# A minibinder against 5-hydroxyisourate hydrolase

The target was 5-hydroxyisourate hydrolase, an enzyme of uric acid breakdown. Its site comprised an exposed strand edge and the neighbouring strands and loops.

Target sequence: MAAPGSPLTTHVLNTAVGVPGSNMTVLLYQQDTSTAVWRLITTGVTNADGRCPGLISRELFTSGVYKLHFDTAAYWGSLGEDSFYPYVEIVFTISNPADHFHVPLLLSRFSYSTYRGS

Starting binder, 72 residues: QLPFPYFGGSIAFEGADEAREFFVERLAASPNATPRDVEIELRVHALMAPDSSPERFAEFRARLERLLARLQ

Computed backbone of the complex, before any changes:
Amino acid sequence: MAAPGSPLTTHVLNTAVGVPGSNMTVLLYQQDTSTAVWRLITTGVTNADGRCPGLISRELFTSGVYKLHFDTAAYWGSLGEDSFYPYVEIVFTISNPADHFHVPLLLSRFSYSTYRGS
Amino acid sequence: QLPFPYFGGSIAFEGADEAREFFVERLAASPNATPRDVEIELRVHALMAPDSSPERFAEFRARLERLLARLQ
Repeated sequence: MAAPGSPLTTHVLNTAVGVPGSNMTVLLYQQDTSTAVWRLITTGVTNADGRCPGLISRELFTSGVYKLHFDTAAYWGSLGEDSFYPYVEIVFTISNPADHFHVPLLLSRFSYSTYRGS
Repeated sequence: QLPFPYFGGSIAFEGADEAREFFVERLAASPNATPRDVEIELRVHALMAPDSSPERFAEFRARLERLLARLQ
């Protein structure tokens, strides 16, 4: 059974070797519409599966512009690797917060990509 | 070193299956793909399993397994 109370999820995949990106710090922000300032919503750490449960509650998940910040340099550093990117950010817009959104990070040392799932 | 397209955080595929199609086709078209490259992609594919129907998951896995067999 899916986790119906989690309106926004992410998943970090280390595509360099094909493993979950575990123990990565992830920050979720929402942009204030009047000032454009990023307001920190939550701080999380990816688990052994590369997931970060409980990023945001339904009560806090409103329409607007969000940013996921991934501390990728610390992740690679913990594995003894250098990283070209000090961090990765994915900025996206939520128009209907009643839906479910999945925003994963597919990460290597020199590139990254994402997709929108549900 | 793997020559990946740089998508710069702001580029998104419509969903997991579009992303899989892109990566599988890129790997299949590469003149320098090795069995290890395909083995790593099979691992990534498995990690993405919850994001596709069982039928689509199996289809992409079979394509990667056939590619691996051709390279060995």

The binder's strand paired with the target's, with Phe13 hydrogen bonding to the backbone of target Thr114 and Arg116. Its first helix lay against target Leu106 and Tyr115, while its second covered the stretch from target Leu13 to Pro20 and also reached Tyr115.

All structures and effects on binding described here were computed, not measured. Each mutant was made from, and compared with, the best design up to that point, called the reference.

## The second and third helices

Predicted binding strength for the Met48→Pro mutant was far lower than for the reference. Binder Met48, in the second helix, had rested against target Leu13 and Tyr115, whereas the mutant could not be placed reliably on the target. Proline has little reach and no backbone amide hydrogen, so it probably both removed packing and disturbed the helix.

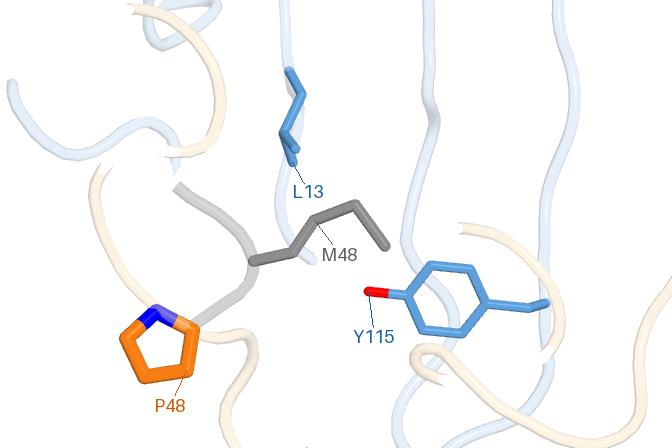
Met48→Pro, overlaid on the reference pose near target Leu13 and Tyr115, with the old side chain gray, the new one orange and target residues blue. These views use one predicted model apiece and draw its polar contacts as dashes; a bond that most other predictions lack is treated as absent in the text.

Leu47→Arg registered a drop in predicted affinity. Binder Leu47, also in the second helix, had nestled against target Leu13, Val19 and Pro20. Arginine kept Leu13 and Pro20 and formed a salt bridge with target Asp49, but it gave up Val19, and binder Asp51 lost its hydrogen bond and packing with target Tyr115. The new charge pair apparently did not repay those losses.

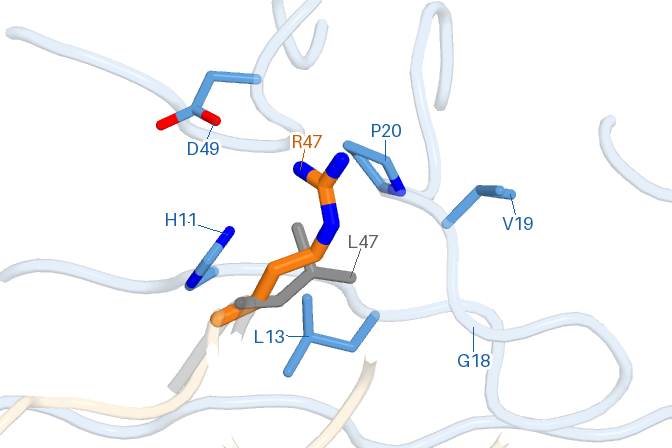
Leu47→Arg among target His11, Leu13, Gly18, Val19, Pro20 and Asp49.

Adding Leu47→Pro to the binder was predicted to make binding far weaker. Where leucine had covered target Leu13, Val19 and Pro20, the mutant gave no dependable arrangement from which to read contacts. A distorted helix and an uncovered hydrophobic patch were plausible causes.

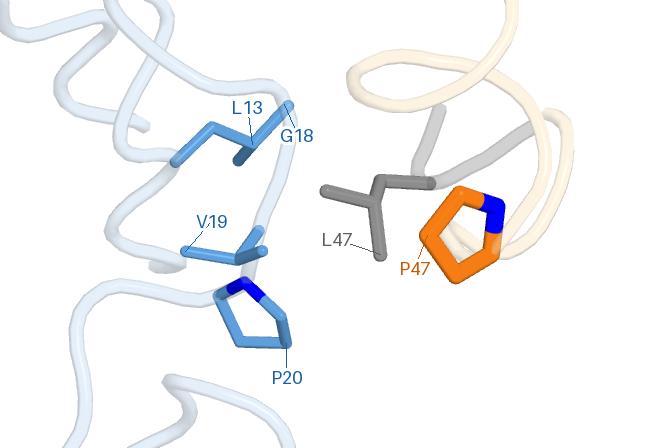
Leu47→Pro, overlaid on the reference pose beside target Leu13, Gly18, Val19 and Pro20.

Introduced into the reference, Phe60→His roughly preserved modelled binding. This binder position lay in the third helix, and neither ring made lasting contact with the target, which may explain why a more polar side chain was tolerated. The starting design remained the reference.

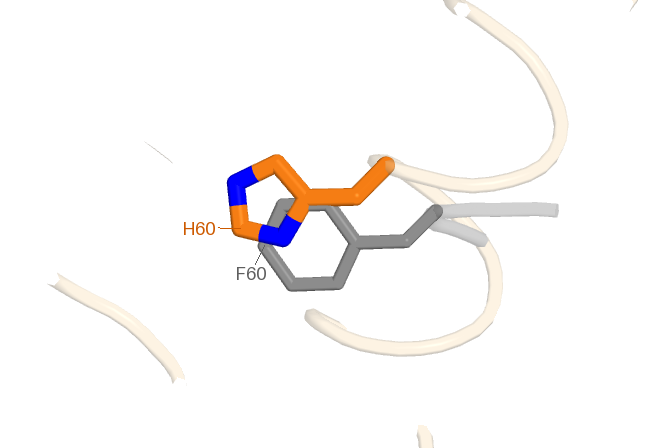
Phe60→His, with no target residue near enough to be drawn.

## The helical face and its rim

With Ala19→Glu in place, predicted binding rose. Binder Ala19, in the first helix, had only grazed target Tyr115, but glutamate lay against both Tyr115 and Leu106. Binder Phe13 also gained contact with target Ser113, and binder Met48 with target Leu106. No salt bridge appeared, so the benefit seemed to come from the longer side chain filling space that alanine left open. The mutation was carried forward.

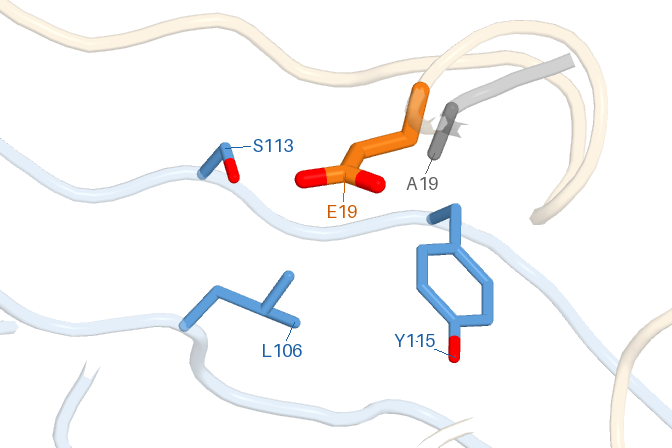
Ala19→Glu beside target Leu106, Ser113 and Tyr115.

Pro50→Glu registered a gain in predicted affinity. Proline at this position in the binder's second helix had scarcely reached target Arg51. Glutamate formed a salt bridge with that arginine and also touched target Met1. Charge pairing was a likely source of the gain, although removing a proline from the helix could have contributed too. Glu50 joined Glu19 in the reference.

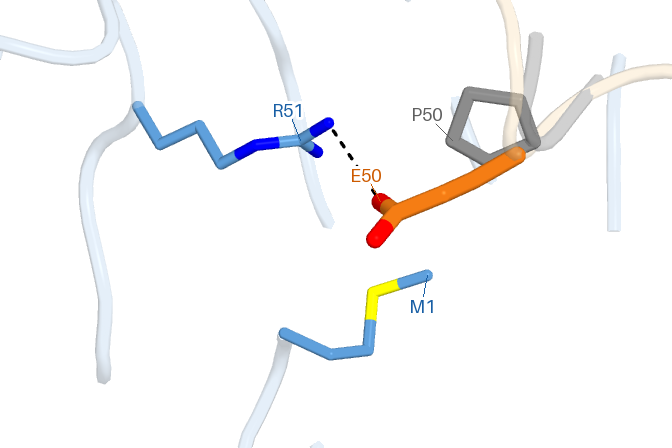
Pro50→Glu with target Met1 and Arg51.

Adding Glu14→Gly made essentially no difference to computed binding. Binder Glu14, in the loop after the strand, had merely brushed target Tyr115 and Arg116, and glycine retained a faint contact with Arg116. Despite the nearby positive charge, the glutamate had formed no salt bridge, so there was probably little to lose. The mutation was not kept.

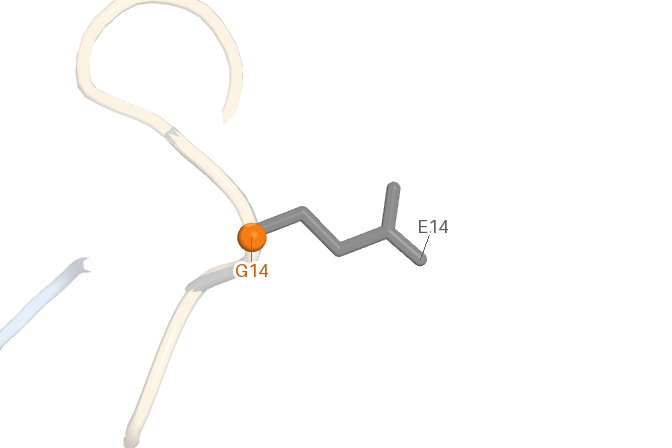
Glu14→Gly, with no target residue within drawing distance.

Built into the reference, Asp51→Leu loosened predicted binding. Binder Asp51, in the second helix, had leaned on target Tyr115 and hydrogen bonded to it, while leucine found no stable partner. Binder Arg43 also lost its hydrogen bond to the backbone of target Gly18, and binder Met48 drew away from target Leu106. The position appeared to suit a polar group able to engage the tyrosine, and aspartate stayed.

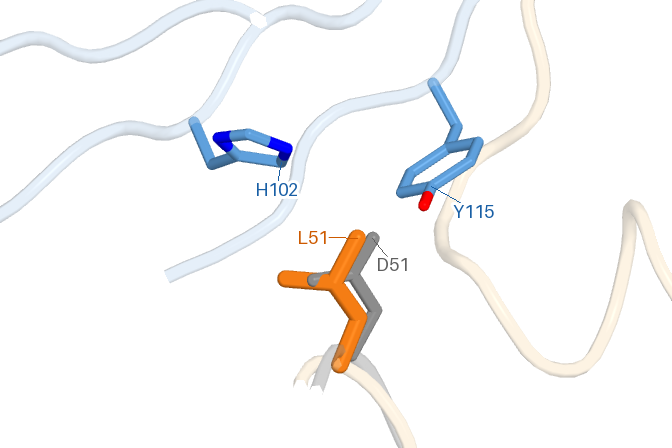
Asp51→Leu near target His102 and Tyr115.

With Glu14→Asp in place, predicted binding stayed about level. The shorter acid only skimmed target Arg116, where glutamate had skimmed both Arg116 and Tyr115. Neighbouring binder Gly15 gained a backbone hydrogen bond with Arg116, but this brought no evident benefit. Together with the glycine mutant, the result suggested that this loop side chain mattered little, and Glu14 was retained.

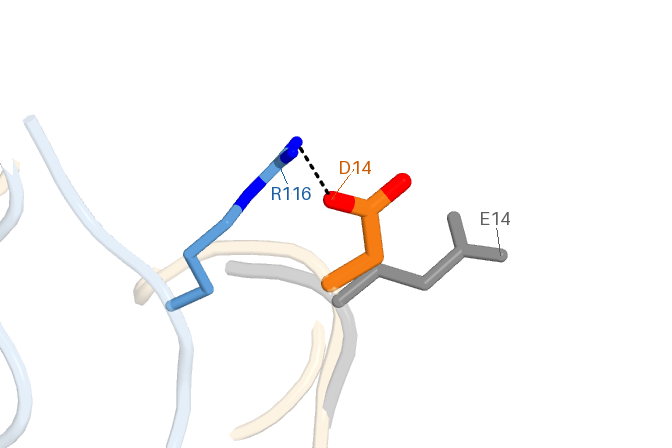
Glu14→Asp next to target Arg116.

Computed binding strength for the Val44→Thr mutant seemed level with the reference. Binder Val44, in the second helix, had sat against target Thr15, and threonine made only light contact with target Leu13, Thr15 and Gly18. The two side chains are similar in size and both branch at the beta carbon, which may have made the hydroxyl acceptable. Valine was kept.

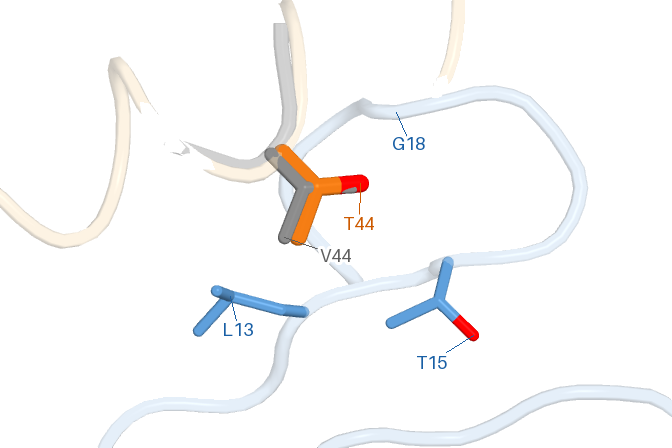
Val44→Thr beside target Leu13, Thr15 and Gly18.

## The loop before the strand

Gly8→Val registered a large rise in predicted affinity. Binder Gly8, in the loop leading into the strand, had made no persistent contact, whereas valine settled against target Phe84. Binder Pro3 also picked up target Phe110, and binder Phe23 picked up target Ser113. Burying a nonpolar side chain against an aromatic ring probably helped, and replacing a flexible glycine may have steadied the loop. The reference now carried Val8, Glu19 and Glu50.

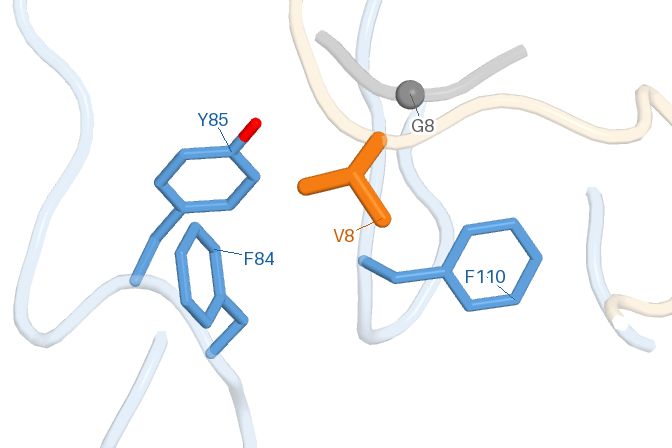
Gly8→Val with target Phe84, Tyr85 and Phe110.

## The packed helices and the paired strand

Adding Leu47→Pro to this updated reference was predicted to make binding far weaker. This time the mutant's contacts could be read: position 47 made a backbone hydrogen bond to target Arg51, but leucine's packing with target Leu13, Val19 and Pro20 was gone. Binder Val44 gained target Leu13 and Gly18, while binder Pro3, Glu19 and Phe23 lost target Phe110, Leu106 and Ser113, respectively. Such scattered changes suggested that proline in the second helix altered how the whole binder sat.

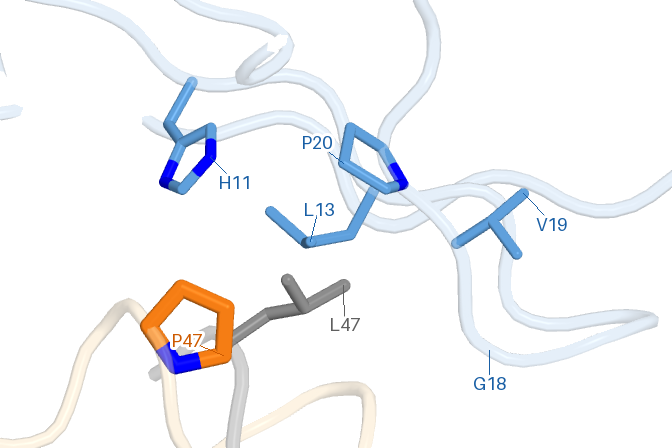
Leu47→Pro among target His11, Leu13, Gly18, Val19 and Pro20.

Engineered into the reference, Leu47→Ala greatly loosened modelled binding. Alanine still met target Leu13 but fell short of Val19 and Pro20. Binder Met48 lost target Leu13 and binder Pro3 lost target Phe110, although binder Phe13 gained target Tyr115. Because alanine suits helices, this mutant pointed to a need for leucine's nonpolar bulk as well as an intact backbone, consistent with the arginine and proline results.

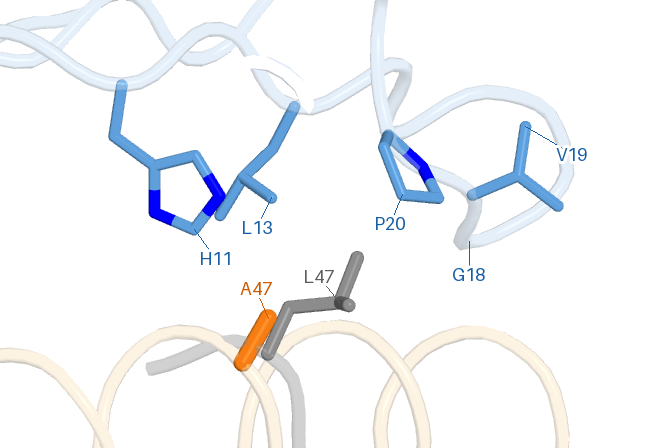
Leu47→Ala facing target His11, Leu13, Gly18, Val19 and Pro20.

With Glu19→Ala in place, predicted binding fell sharply. This return to the starting residue removed the side chain's packing with target Leu106 and left only a glancing contact with Tyr115. Binder Phe23, a turn further along the first helix, also lost target Ser113. The reversal supported the view that reach at position 19 mattered even with Val8 and Glu50 present, and Glu19 stayed.

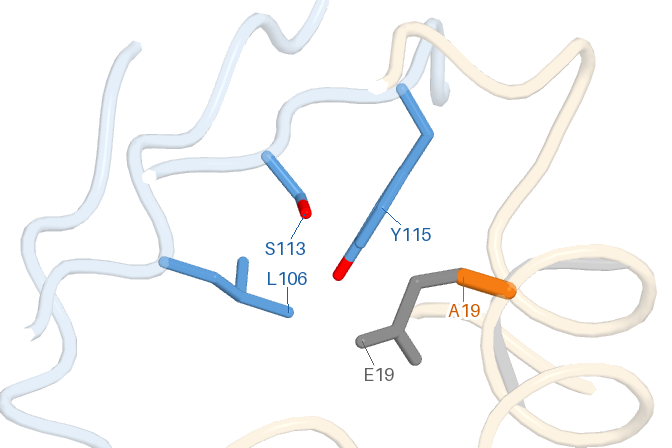
Glu19→Ala beside target Leu106, Ser113 and Tyr115.

Predicted binding strength for the Ile40→Met mutant was far below that of the reference. Binder Ile40, in the second helix, had covered Ala16 and Val17 in a target loop, and methionine held only Val17. Binder Phe23 lost target Ser113, while binder Asp51 gained a hydrogen bond to target His102. A compact, branched side chain may have fitted this loop better than a flexible one, though the contacts did not fully explain so large a drop.

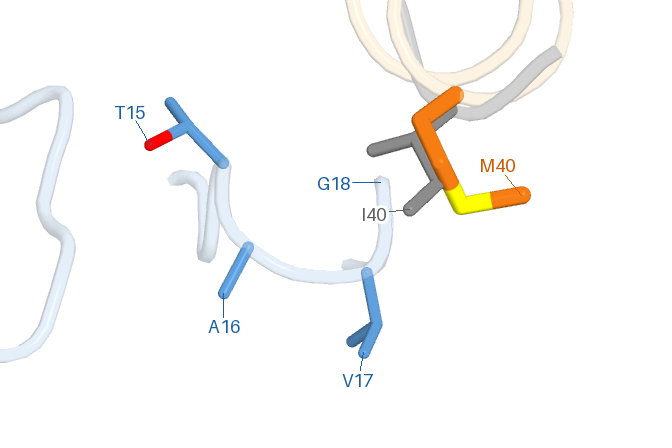
Ile40→Met against target Thr15, Ala16, Val17 and Gly18.

Ala12→Pro registered a steep fall in predicted affinity. Binder Ala12, in the strand, had hardly touched target Thr114, and proline made no consistent contact. The larger changes lay nearby: binder Gly9 and Ile11 lost backbone hydrogen bonds with target Phe110 and Tyr112, respectively, and binder Val8 left target Phe84. Proline's constrained backbone probably disrupted the strand pairing, even from a position whose side chain had done little.

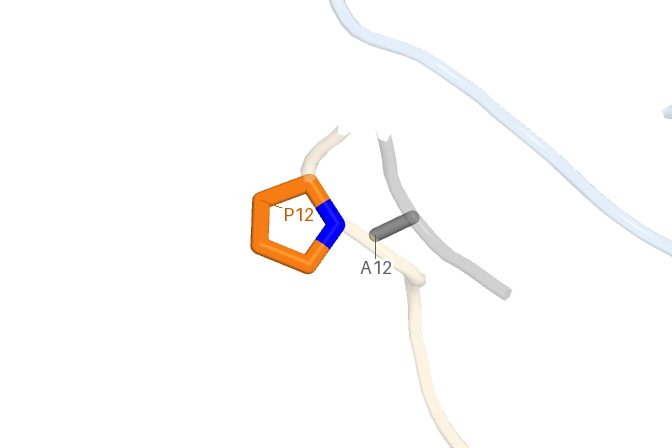
Ala12→Pro, with the reference binder overlaid on the mutant's pose and no target residue close enough to be drawn.

Adding Val44→Tyr to the binder was predicted to make binding much weaker. Tyrosine kept valine's contact with target Thr15 and extended to target Leu13 and Leu106. However, binder Ile40 lost target Ala16, and binder Pro3 and Phe23 lost target Phe110 and Ser113, respectively. Since threonine had been tolerated here, size was the likelier problem: the ring may have gained its own contacts by pushing other parts of the binder away. The reference was unchanged.

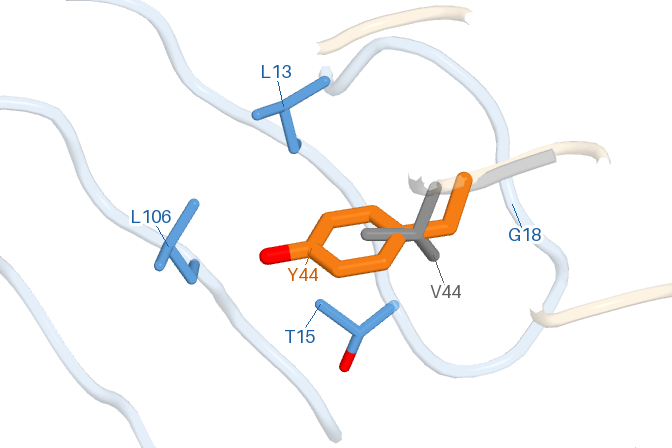
Val44→Tyr among target Leu13, Thr15, Gly18 and Leu106.

## The whole interface

The best design combined Gly8→Val, Ala19→Glu and Pro50→Glu, and its predicted binding was far stronger than that of the starting binder. Its interface was modelled with confidence.

Final sequence: QLPFPYFVGSIAFEGADEEREFFVERLAASPNATPRDVEIELRVHALMAEDSSPERFAEFRARLERLLARLQ

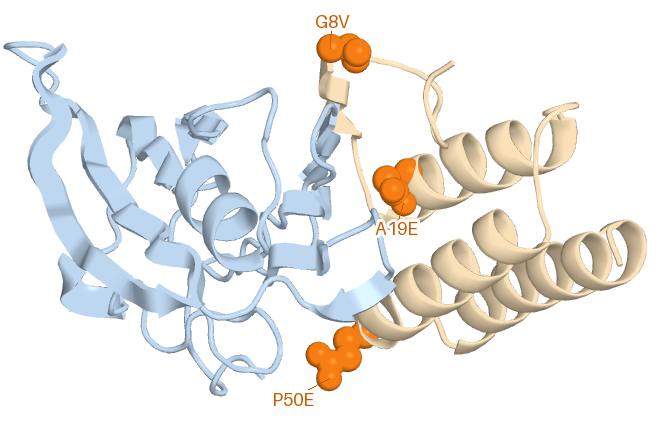
The whole final complex, with the target pale blue, the binder pale orange and the side chains that differ from the start shown as orange spheres.

The predictions favored a binder strand whose Gly9, Ile11 and Phe13 paired with the target backbone from Phe110 to Arg116, preceded by a nonpolar side chain such as valine at position 8 to meet target Phe84. In the first helix, they favored a residue at position 19 long enough to reach target Leu106 and Tyr115. Glutamate served, although whether its charge mattered was not tested.

Along the second helix, the preferred binder residues were a branched isoleucine at 40 for target Ala16 and Val17, a compact valine or threonine at 44 near target Thr15, and leucine at 47 over target Leu13, Val19 and Pro20. Binder Met48 spanned target Leu13, Leu106 and Tyr115. Beside this nonpolar patch, the predictions favored acids with specific partners: Glu50 for target Arg51 and Asp51 for target Tyr115.

They disfavored proline at binder positions 12, 47 and 48, alanine at 19 or 47, arginine at 47, methionine at 40, a bulky ring at 44 and leucine at 51. Positions 14 and 60 tolerated the substitutions tried. A new contact alone did not guarantee better predicted binding, particularly when established contacts were lost elsewhere.